# Designing a minibinder against ParE

The target is the plasmid stabilization system protein ParE from Prosthecobacter.

Target sequence: MGAQVLILPLALADLEEAAEFYDEQEPGLGIEVYAFLKQCLLSLRQTAGLHRQKRGIYRYVVLGRFPYYSVYYRLEAGIALIAAVIDNRRDPQFNEDLLKSRF

Starting design: MSKYKNKVKYSKKDLKKIEKLMLKAAKLINKPNPDKKKIEKLLKEIAKLFKSAGASPKLADIIKDFFYEIMGIQDIFDDEFLEELLKKIKQ

Nothing here is measured in a lab: every structure and outcome is a computer prediction.

## 1. K31E+K58F

Q: Is the K31E+K58F variant predicted to hold the target as well as the starting design?

A: Yes, even better, and it becomes the baseline. In binder helix 4, K58 lies against target E16 and E20 and forms a salt bridge with D23. F58 trades that bridge for nonpolar contact with target E16 and A19. Binder residue 31 makes no lasting contact either way, so the ring is the likelier cause, though it is not tested alone.

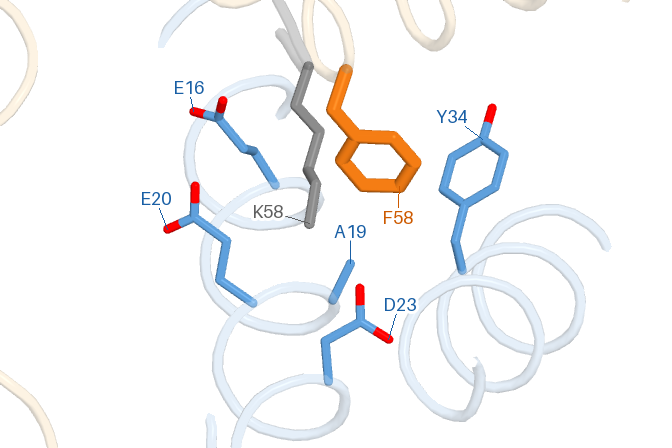
K58F near target E16, A19, E20 and D23, with the old side chain gray, the new one orange and target residues blue. Only one of the repeated predictions is pictured each time, with dashes for its possible hydrogen bonds; the text counts only contacts that most of the models share.

## 2. E19W+M22Q

Q: How does E19W+M22Q compare with the baseline?

A: It probably underperforms by a wide margin. In binder helix 2, E19 touches target L8 and P9, while W19 reaches R74 and L81. Q22 swaps methionine's contact with target P9 for a hydrogen bond to the I7 backbone. The binder shifts and its N-terminal residues lose contacts, so neither substitution can be singled out.

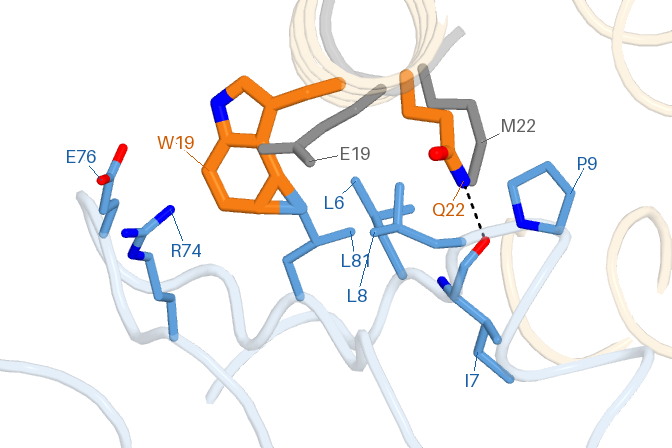
E19W+M22Q near target I7, P9, R74 and L81, with the old binder overlaid on the new pose.

## 3. S11T+M22Q

Q: Up, down or flat: predicted binding after S11T+M22Q?

A: Down. Binder loop residue 11 has no regular target partner as serine or threonine. Q22 again leaves target P9 for the I7 backbone, and the binder moves, separating its Y4 from target F21 and D87. Those losses may outweigh the new hydrogen bond here.

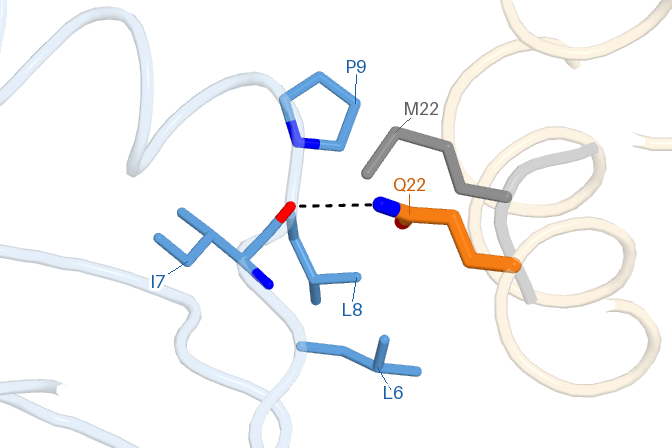
M22Q beside target L6, I7, L8 and P9.

## 4. E19W+M22Q+D61E

Q: Is the E19W+M22Q+D61E variant expected to keep the baseline's grip?

A: No, it holds far less well. W19 now rests on target L8, L81 and A83, Q22 bonds to the I7 backbone, and the pose moves again. Binder residue 61, in helix 4, has no stable contact before or after, and lengthening it does not rescue the pair.

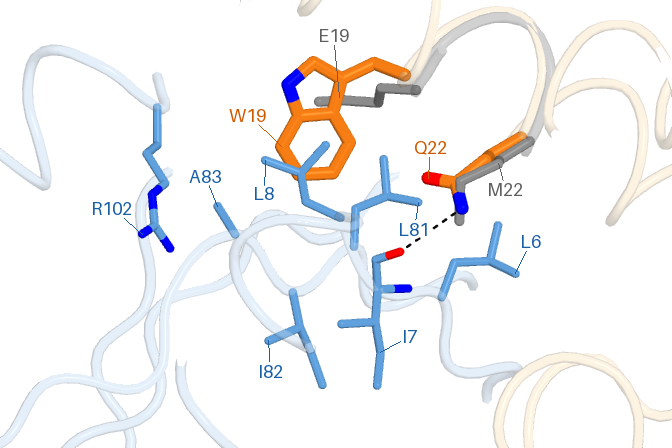
E19W+M22Q near target I7, L8, L81 and A83, with the old binder overlaid on the new pose.

## 5. F58N+I70T

Q: How does F58N+I70T measure up against the baseline?

A: It probably falls far short. N58 keeps target E16 but loses A19. Further along binder helix 4, I70 nestles against target V5, I7 and L42, while T70 reaches only V5. Both side chains become smaller and more polar, which plausibly leaves nonpolar target surface poorly covered.

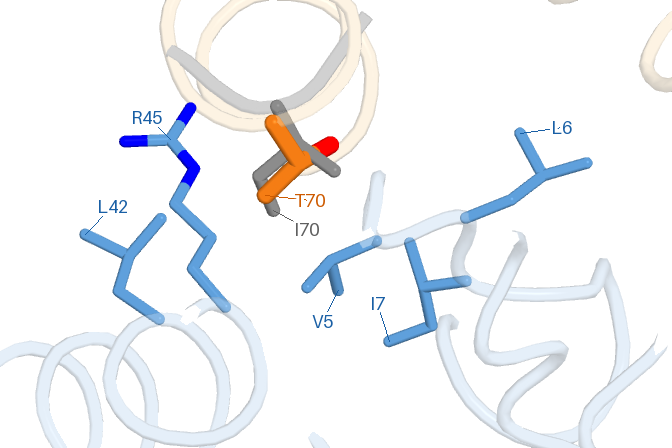
I70T near target V5, I7 and L42.

## 6. L15E+D65S

Q: Does L15E+D65S send predicted binding up, down or nowhere?

A: Far down, with no reliable placement of the binder. In the baseline, binder L15 in helix 2 covers target P9 and L10, an unlikely home for a charge. Binder D65 in helix 4 hydrogen-bonds to target Y34 and forms a salt bridge with K38, which neutral serine cannot do. Either change could be responsible.

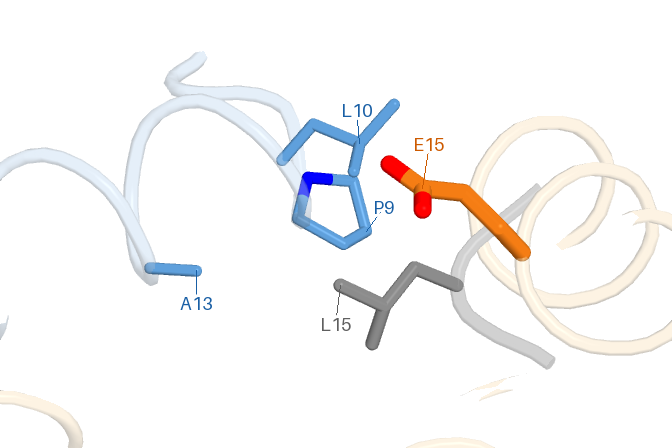
L15E near target P9, L10 and A13, with the variant overlaid on the earlier pose.

## 7. S2K+M22I+M71R

Q: Does the modelled hold survive S2K+M22I+M71R?

A: No, it is much poorer, and the binder's position is uncertain. Beforehand, binder S2 touches target F21, M22 touches P9, and M71 grazes L6. Two charges arriving beside nonpolar residues may hurt, as may a branched isoleucine in helix 2, but there are no trustworthy new contacts to check.

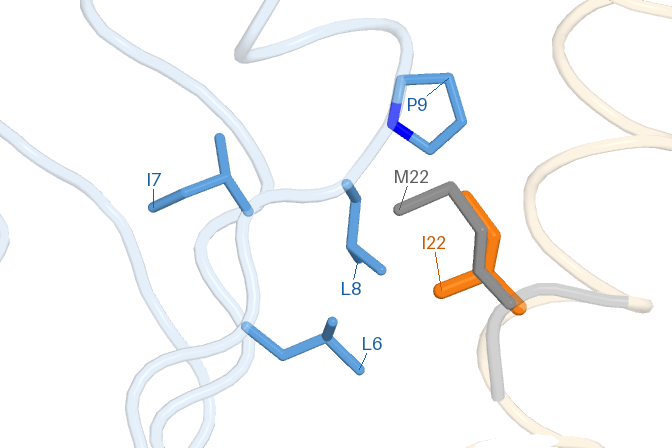
M22I beside target L6, I7, L8 and P9.

## 8. S2M+M71L

Q: How does S2M+M71L fare against the baseline?

A: It probably matches it, and the baseline stays. Binder M2 touches target F21 as serine does. In helix 4, L71 only brushes target Q4 and L6, much as methionine brushes L6. Both positions seem to tolerate these nonpolar replacements.

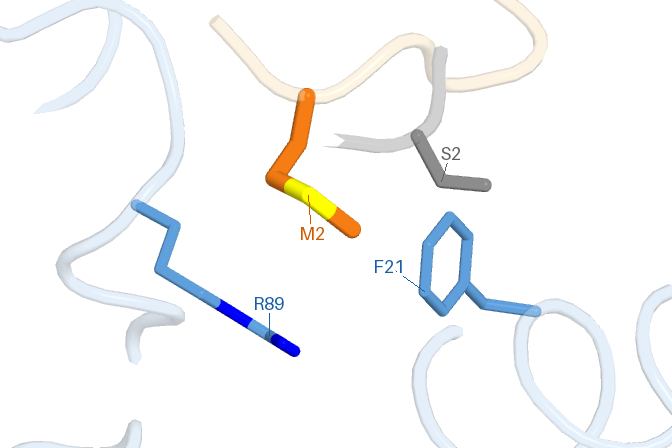
S2M near target F21 and R89, with the old binder overlaid on the new pose.

## 9. K7Y+I62M+E69L

Q: Up, down or flat: computed binding after K7Y+I62M+E69L?

A: Sharply down. Binder residue 7, in helix 1, is marginal either way, and M62 keeps isoleucine's target partners L15, E16 and Y34. The clearest loss is in helix 4, where L69 gives up glutamate's salt bridge to target K38 and a backbone hydrogen bond to R45. Removing an acid from this basic patch may be the main cost.

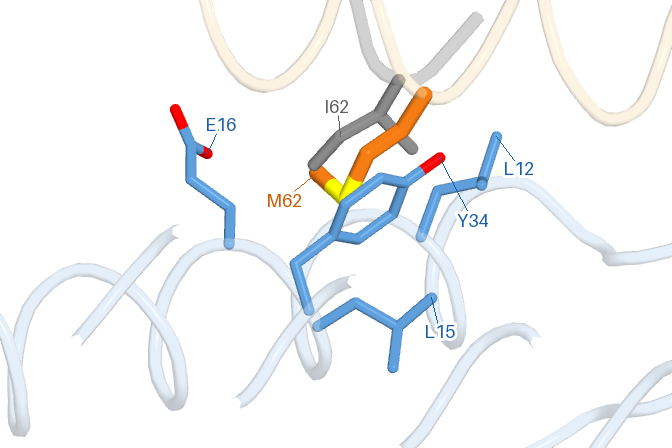
I62M among target L12, L15, E16 and Y34.

## 10. L23F+D65F

Q: Is the L23F+D65F variant predicted to hold on as well as the baseline?

A: No, far less well. In binder helix 2, F23 adds target L8 to leucine's L6 and L81. F65 reaches target I7, L12, K38 and L42, but sacrifices aspartate's hydrogen bond to Y34 and salt bridge to K38. The extra nonpolar contact apparently cannot make up for lost polar pairing or added bulk.

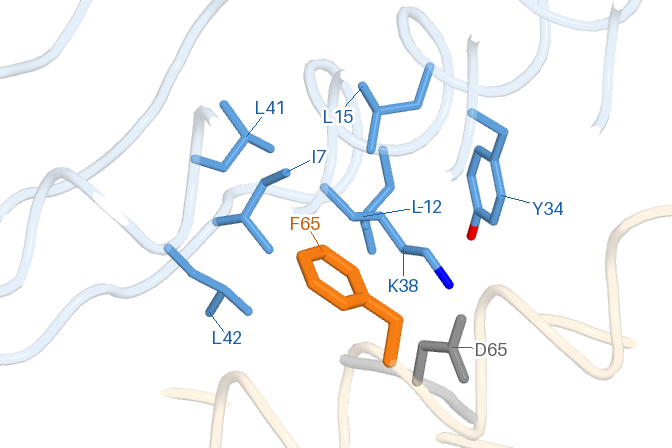
D65F near target I7, L12, Y34, K38 and L42.

## 11. K7Y+F66L

Q: Where does K7Y+F66L stand relative to the baseline?

A: Probably far below it. Binder residue 7 merely goes from skimming target E20 to skimming E17. In helix 4, F66 sits against target L6 and I7, whereas L66 hardly reaches them or L12. Leucine may be too small here, though K7Y, now in two poor variants, could contribute.

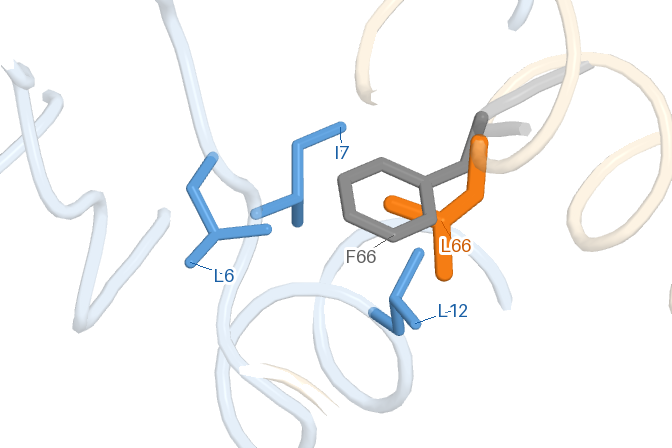
F66L beside target L6, I7 and L12.

## 12. K5R+F50I+S56K

Q: Which way does predicted binding go after K5R+F50I+S56K?

A: Steeply down, leaving no dependable pose. In the baseline, binder K5 forms a salt bridge with target E24, F50 in helix 3 covers P9, and loop residue S56 hydrogen-bonds to E16. Arginine preserves the charge, so the missing ring and the much longer side chain at 56 are likelier suspects.

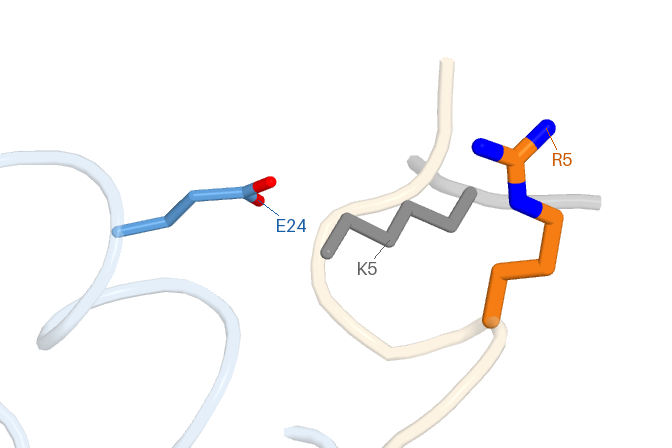
K5R near target E24, with the variant overlaid on the earlier pose.

## 13. M22Q+E40K

Q: Is the M22Q+E40K variant expected to hold the target as firmly?

A: Yes, more firmly, and it becomes the baseline. Q22 again exchanges target P9 for the I7 backbone. As the binder shifts, its Y10 gains target P9, its E19 pairs with R74 and its L23 meets I79. Binder residue 40, in helix 3, has no persistent contact in either form. Earlier M22Q variants lose ground, so E40K may help indirectly, but the contacts do not explain the reversal.

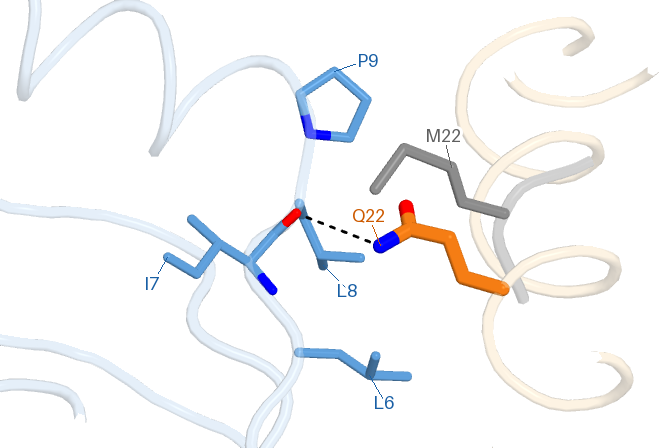
M22Q next to target L6, I7, L8 and P9.

## 14. Q22R+F50Y+F58E

Q: How does Q22R+F50Y+F58E compare with the baseline?

A: It probably does much worse, and cannot be placed with confidence. The substitutions replace the binder glutamine that bonds to target I7, add a hydroxyl to the ring covering P9 and L12, and put an acid near E20 and D23. Charge repulsion at binder position 58 is one plausible cause.

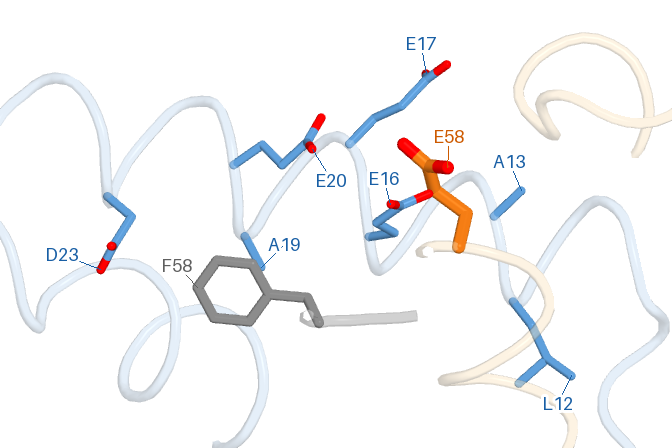
F58E near target E16, A19, E20 and D23, with the variant overlaid on the earlier pose.

## 15. Y4H+L59Q+F66W

Q: Up, down or flat: modelled binding after Y4H+L59Q+F66W?

A: Far down. Binder H4 loses tyrosine's faint contact with target E17. In helix 4, Q59 keeps target L12 and hydrogen-bonds to E16. W66 keeps target I7, trades L6 and L12 for V5 and L41, and hydrogen-bonds to Y34. Despite these new bonds, a larger ring and a polar side chain may fit this nonpolar patch poorly.

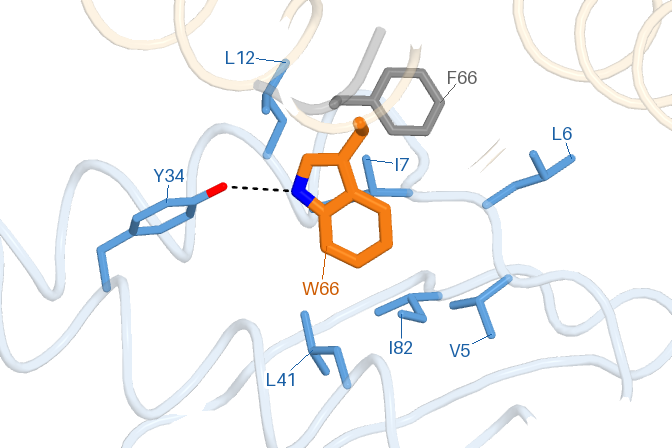
F66W near target V5, I7, Y34 and L41.

## 16. E19W+A60I+Q74K

Q: Is the E19W+A60I+Q74K variant predicted to hold on as well as the baseline?

A: Yes, better still, and it becomes the baseline. Binder E19 pairs with target R74 but sits near the like-charged E76. W19 avoids that repulsion and lies against target R74 and L81. Binder residues 60 and 74 have no consistent contacts before or after, while its N-terminus gains contacts with target L10, A13 and E16. W19 has the same partners in the much poorer variant 2, so any benefit seems to depend on the other substitutions.

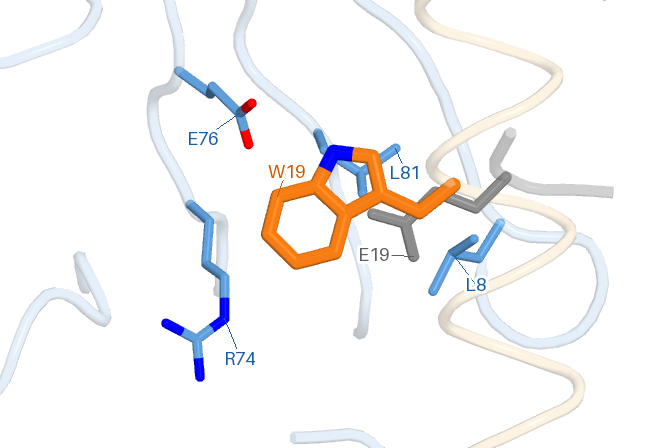
E19W near target L8, R74, E76 and L81.

## 17. F50V+I70L

Q: How does F50V+I70L perform against the baseline?

A: Probably far worse. Binder F50 covers target P9 and L12, but the small V50 scarcely reaches P9. L70 keeps target L42 and gains V5, yet loses isoleucine's contact with K38 and the backbone hydrogen bond to R45. Both replacements are nonpolar, suggesting that size and shape matter too.

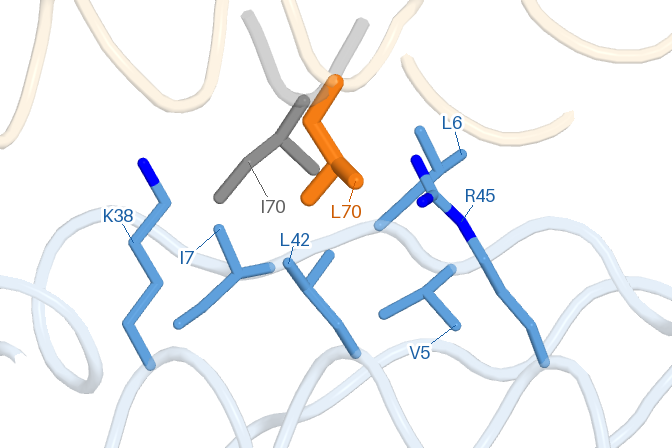
I70L near target V5, K38, L42 and R45.

## What ParE wants from a binder

The best design is variant 16, which carries E19W+M22Q+K31E+E40K+K58F+A60I+Q74K. It has a confidently modelled interface and is predicted to bind far better than the starting design.

Final design: MSKYKNKVKYSKKDLKKIWKLQLKAAKLINEPNPDKKKIKKLLKEIAKLFKSAGASPFLIDIIKDFFYEIMGIKDIFDDEFLEELLKKIKQ

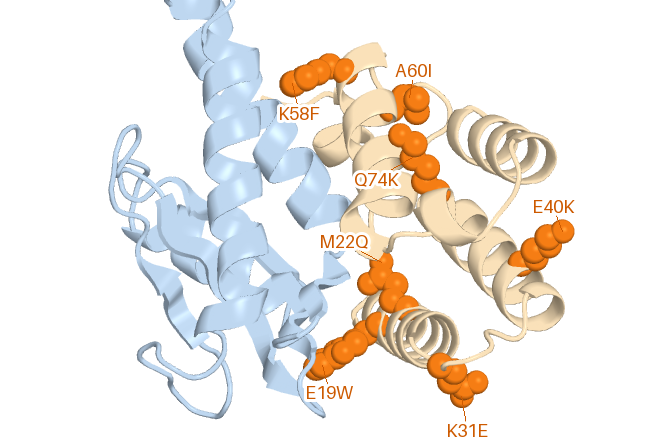
The final complex, with the target pale blue, the binder pale orange and side chains that differ from the start as orange spheres.

The predictions favor well-fitted nonpolar side chains at the center: binder F50 on target P9 and L12, F66 on L6, I7 and L12, I70 by L42, and L59 and I62 around L12. Binder F58 appears to suit the surface around target A19 and Y34.

Around them, the predictions favor an acid at binder 65 for target Y34 and K38, and retaining binder E69 and the small, polar S56. Binder Q22, bonded to the target I7 backbone, and W19, against R74 and L81, are favored only in some combinations.

They disfavor resizing the rings at binder 50 and 66, replacing I70, removing the acids near target K38, and adding charge beside nonpolar patches or an acid at 58. Every variant combines substitutions, so these preferences remain inferences.